User: The target is an EfeO-type cupredoxin-like domain-containing protein: MMIDRSHTAFVLAIAAFVAPLSAYADEMIHVKLTDNTIQLDSDTAKAGRVTFEVNNAANDNTEHEFVVLKTDVDDAHLPVHKGLVAESRFSKIGEVEDLAQGSTKRLSLKLAPGRYVLICNRPGHYAMGMHTSFIVAR

The starting binder is a nanobody: QVQLVESGGGLVRPGGSLRLSCAASGSTISNYYLGWYRQAPGKQRELVARISDSGSTNYADSVKGRFTISRDNAKNAVYLQMNSLKPEDTAVYYCNAIDVRGDLTEYWGQGTQVTVSS

How does it sit?

Reply: Numbering sequentially along each chain, the binder's Y33, I98 and V100 gather around target I135, while its L104 lies against target P113 and G114. Salt bridges join binder R50, D53 and E106 to target D43, R115 and K46, respectively. All structures and binding outcomes here are computed estimates, not measurements.

User: With that design as the baseline, is Y33P with D103E a neutral change?

Reply: No, it's predicted to be detrimental. Y33 in CDR1 covers target I135, and D103 in CDR3 makes a backbone hydrogen bond to target R138. The variant has no reliable placement. Losing the aromatic ring may matter, but the mutations aren't separated.

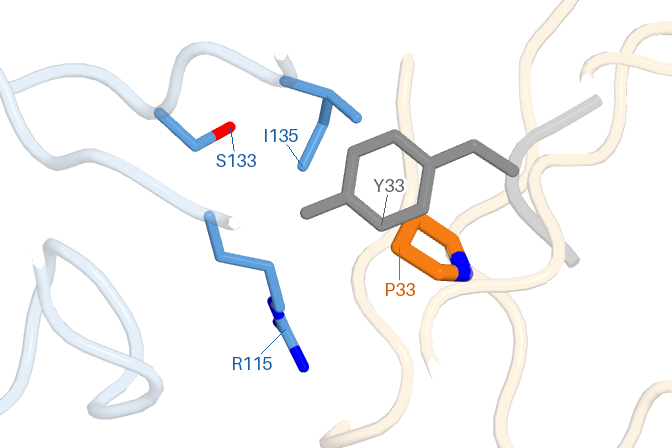
Y33P beside target R115, S133 and I135, with the old side chain gray, the new one orange and target residues blue. Throughout, dashed lines are the polar contacts of just the one model drawn; the text follows the consensus of the predictions, so the two can differ.

User: Tell me what T28S with L104G does to affinity.

Reply: It lowers predicted affinity, leaving the pose uncertain. T28 in CDR1 has no steady contact, whereas CDR3's L104 touches target P113 and G114 and pairs backbones with R138. Glycine removes that side chain and adds flexibility, making it the likelier cause.

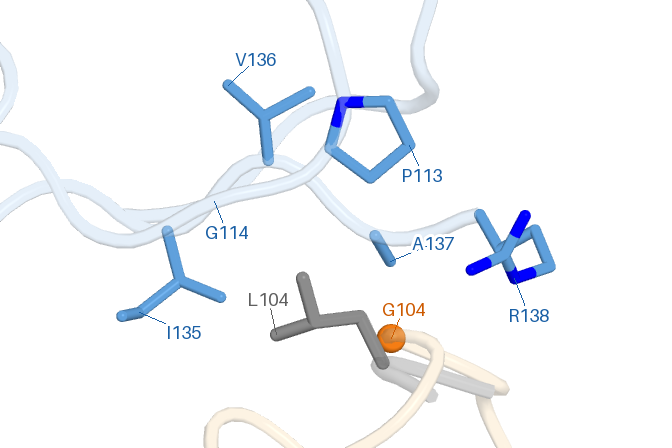
L104G, overlaid on the baseline pose, near target P113, G114 and R138.

User: How would E106R change engagement with the target?

Reply: It weakens modelled engagement, and no dependable pose emerges. This CDR3 mutation replaces the acidic partner of target K46 with a positive charge, so repulsion is plausible.

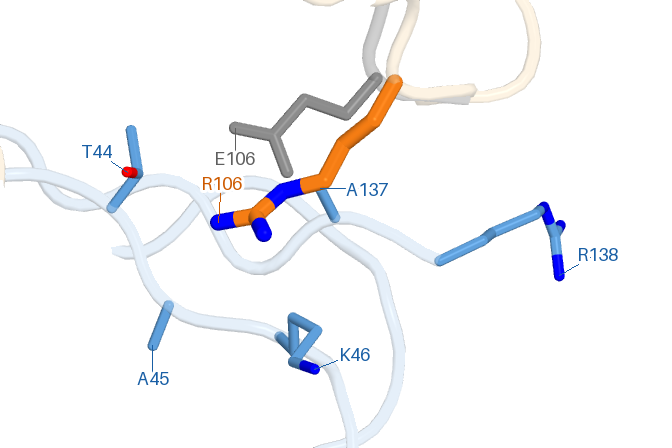
E106R near target K46, A137 and R138.

User: Does I98T with V100L disrupt association?

Reply: Yes, in the prediction, and the placement becomes unclear. Both CDR3 residues touch target I135, with I98 also reaching T44 and A137. Threonine is smaller and more polar, and leucine is longer than valine, so either could spoil the fit.

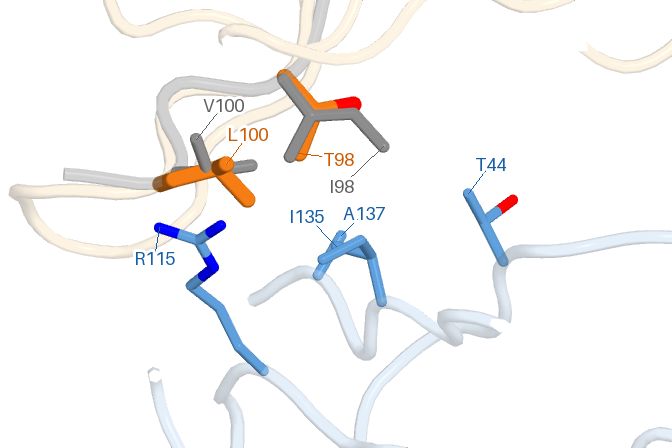
I98T and V100L, overlaid on the baseline pose, near target T44, I135 and A137.

User: Good or bad for binding: L104G with E106P?

Reply: Bad, as computed, with no trustworthy pose. The pair removes both the leucine against target P113 and G114 and the charge facing K46. Glycine and proline might also distort CDR3.

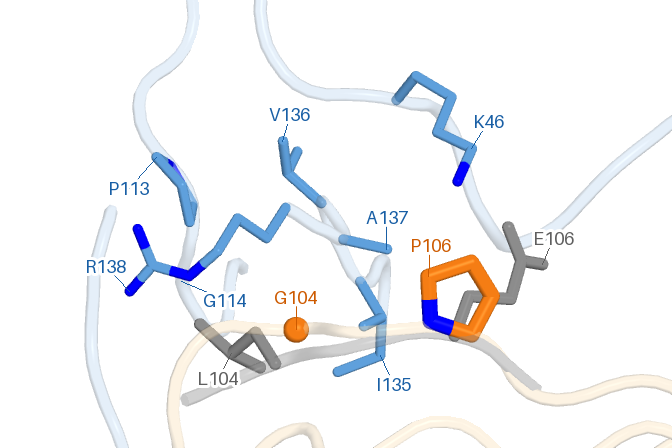
L104G and E106P, overlaid on the baseline pose, near target K46, P113 and G114.

User: Is I98R neutral for binding?

Reply: No, it's expected to hurt, and the binder finds no clear position. Isoleucine fits against target T44, I135 and A137, a largely nonpolar patch that probably accommodates a long, charged side chain poorly.

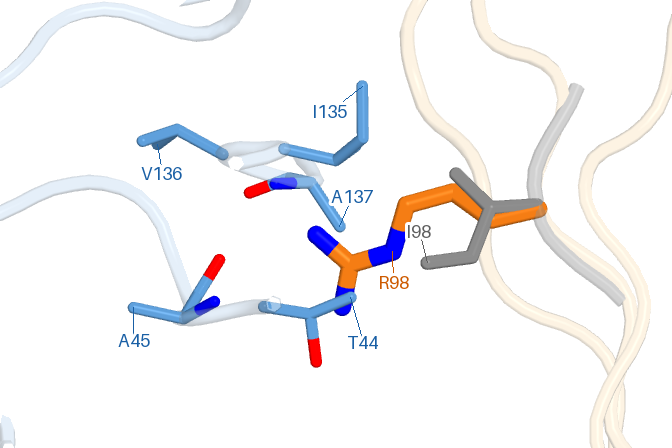
I98R, overlaid on the baseline pose, near target T44, I135 and A137.

User: What does Y33Q do to affinity?

Reply: Predicted affinity falls. Tyrosine rests on target I135, while the glutamine variant can't be placed reliably. A flexible, polar side chain seems a poor substitute for a broad ring. The starting design remains the baseline.

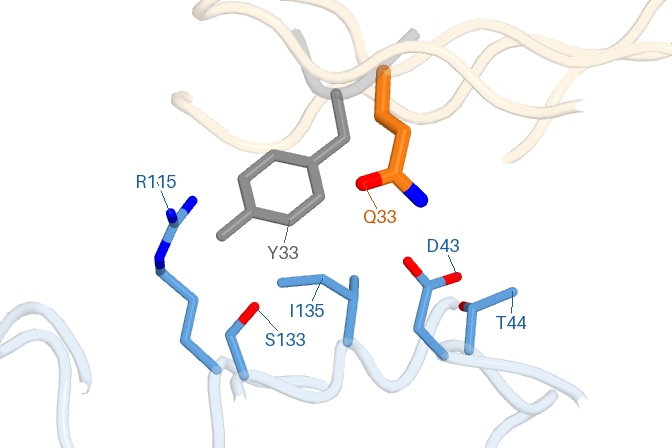
Y33Q near target D43, S133 and I135.

User: How would Y33W change engagement?

Reply: It strengthens predicted engagement and becomes the baseline. Tryptophan keeps tyrosine's contact with target I135 and extends to D43 and S133, suggesting that a larger ring covers this surface better. Binder E106 trades its salt bridge to target K46 for contact with A137, so that bridge appears dispensable.

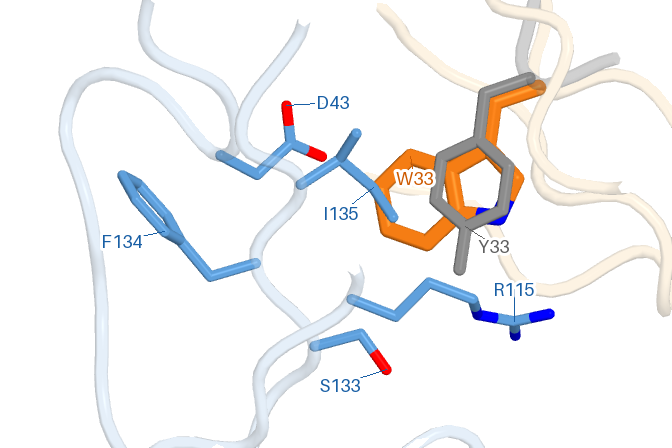
Y33W near target D43, S133 and I135.

User: Does L104F disrupt association?

Reply: No, the model has it promoting association, so it joins W33 in the baseline. Phenylalanine retains leucine's contacts with target P113, G114 and R138 and adds R115 and I135, probably because its ring spans more surface. Target R115 also touches binder V100 and forms a salt bridge with binder D53.

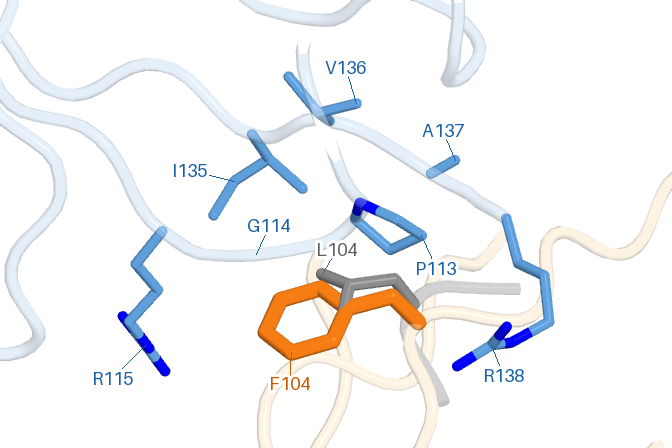
L104F near target P113, G114, R115 and I135.

User: Good or bad: N58L with I98A?

Reply: Very bad, by prediction, and the pose is unresolved. In CDR2, leucine can't reproduce N58's hydrogen bond to target D43. Alanine at 98 may leave a gap over target T44, I135 and A137. This step can't apportion the loss.

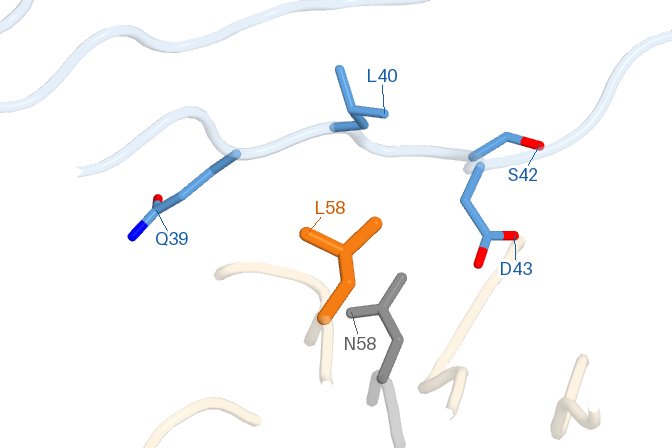
N58L near target L40, S42 and D43.

User: Is D53S with F104A a neutral change?

Reply: No, it's predicted to be strongly detrimental, with no convincing placement. Serine removes CDR2's charge pairing with target R115, and alanine removes the ring lying across R115 and I135. Either loss could be responsible.

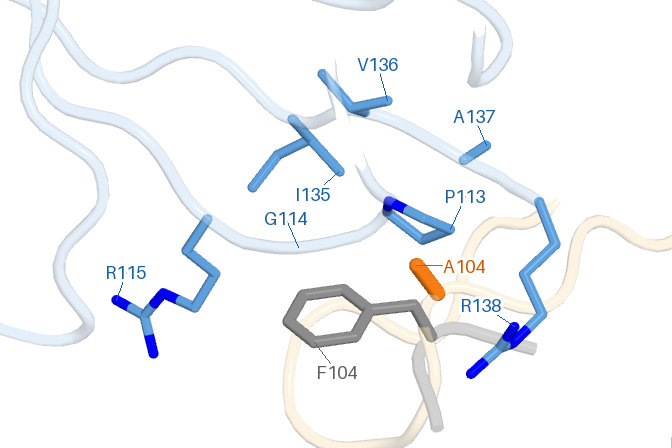
F104A near target G114, R115 and I135.

User: Tell me what I98Y does to affinity.

Reply: It sharply lowers computed affinity. Isoleucine nestles against target T44, I135 and A137, but the tyrosine variant has no settled pose. The ring may be too bulky for that space.

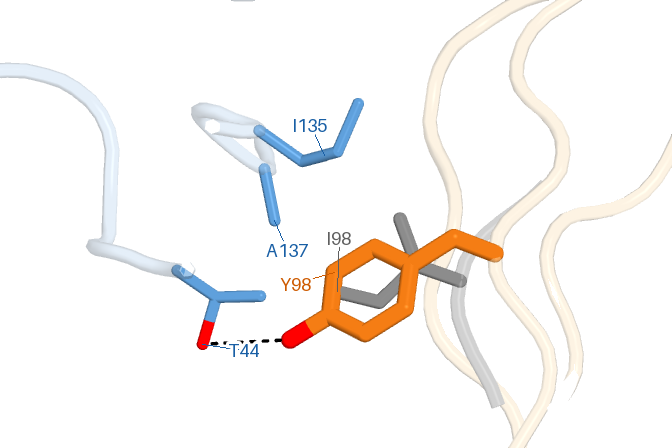
I98Y near target T44, I135 and A137.

User: How would I98F with V100I change engagement?

Reply: It greatly weakens modelled engagement, leaving the placement in doubt. Both residues stay hydrophobic but grow, and both originals touch target I135, with V100 also meeting R115. Crowding would fit the I98Y result, though neither mutation is isolated.

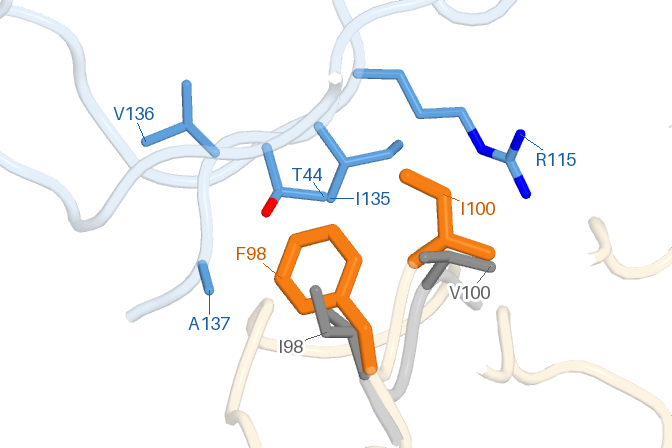
I98F and V100I, overlaid on the baseline pose, near target T44, R115 and I135.

User: Does N58L with T105Q disrupt association?

Reply: No, predicted association improves greatly, and both mutations enter the baseline. L58 exchanges the hydrogen bond to target D43 for packing against L40 and D43. Binder framework residue L47 gains target S42, while F104 loses target P113. Position 105 in CDR3 only grazes target R138 before and after, so the new hydrophobic contact is the likelier contributor, though untested alone. That also points to I98A as the problem in the earlier N58L pair.

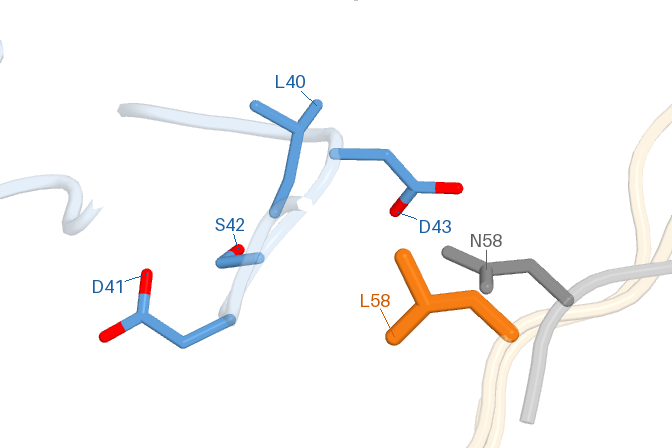
N58L near target L40, S42 and D43.

User: Good or bad: L58V with F104L?

Reply: Predicted to be very bad. The shorter valine loses target L40 and D43. Leucine at 104 keeps the backbone bond to target R138 and touches P113, but gives up G114, R115 and I135. Binder W33 and L47 also lose contacts, and framework Y37's new hydrogen bonds to target S42 and D43 apparently don't compensate. Both shortened side chains may contribute.

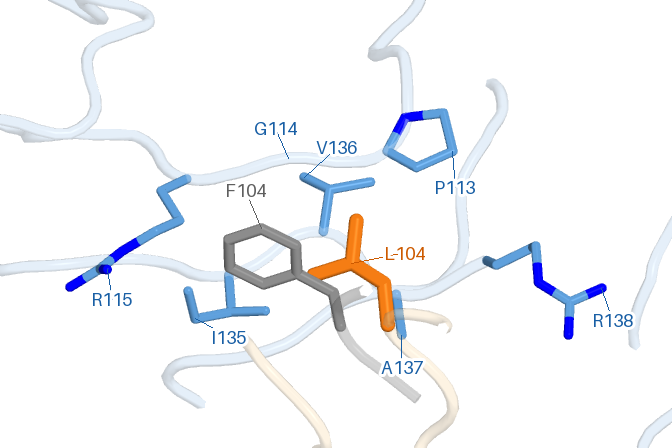
F104L near target P113, R115, I135 and R138.

User: Is V100Y neutral for binding?

Reply: No, it's expected to be highly detrimental. Valine touches target R115 and I135, whereas tyrosine keeps only R115. Binder I98 loses target I135 too, and D53 loses its salt bridge, although F104 regains target P113. The ring probably displaces its neighbours, and the baseline stands.

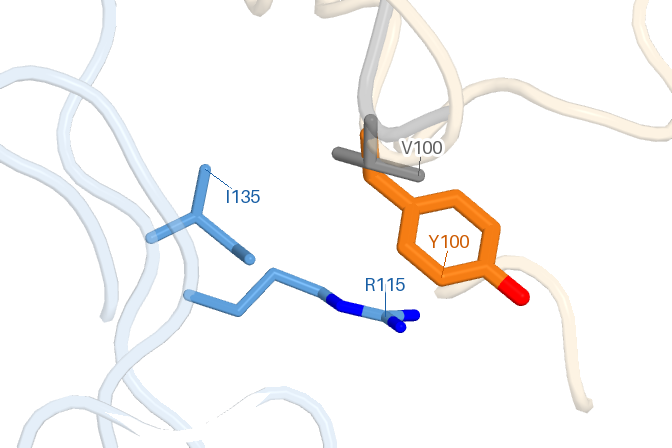
V100Y near target R115 and I135.

User: Which design comes out best, and what does this target want?

Reply: The best carries Y33W, N58L, T105Q and L104F, and has a confidently modelled interface with far better predicted binding than the start: QVQLVESGGGLVRPGGSLRLSCAASGSTISNYWLGWYRQAPGKQRELVARISDSGSTLYADSVKGRFTISRDNAKNAVYLQMNSLKPEDTAVYYCNAIDVRGDFQEYWGQGTQVTVSS

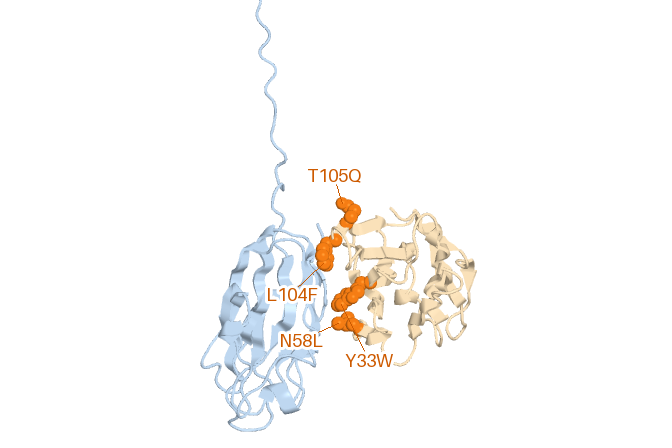
The final complex, with the target pale blue, the binder pale orange and the mutated side chains as orange spheres.

The predictions favor surrounding target I135 with large aromatics at binder positions 33 and 104 and compact, branched side chains at 98 and 100, namely isoleucine and valine. Leucine at 58 appears to extend the interface to target L40. Around that core, the favored design keeps binder R50 paired with target D43, binder D53 with target R115, and CDR3's backbone bonded to target R138.

The predictions argue against removing the rings at 33 or 104, putting bulk or charge at 98, or placing tyrosine at 100 or arginine at 106. Shrinking 58 or 98 also looks unfavorable, though that evidence comes only from paired mutations.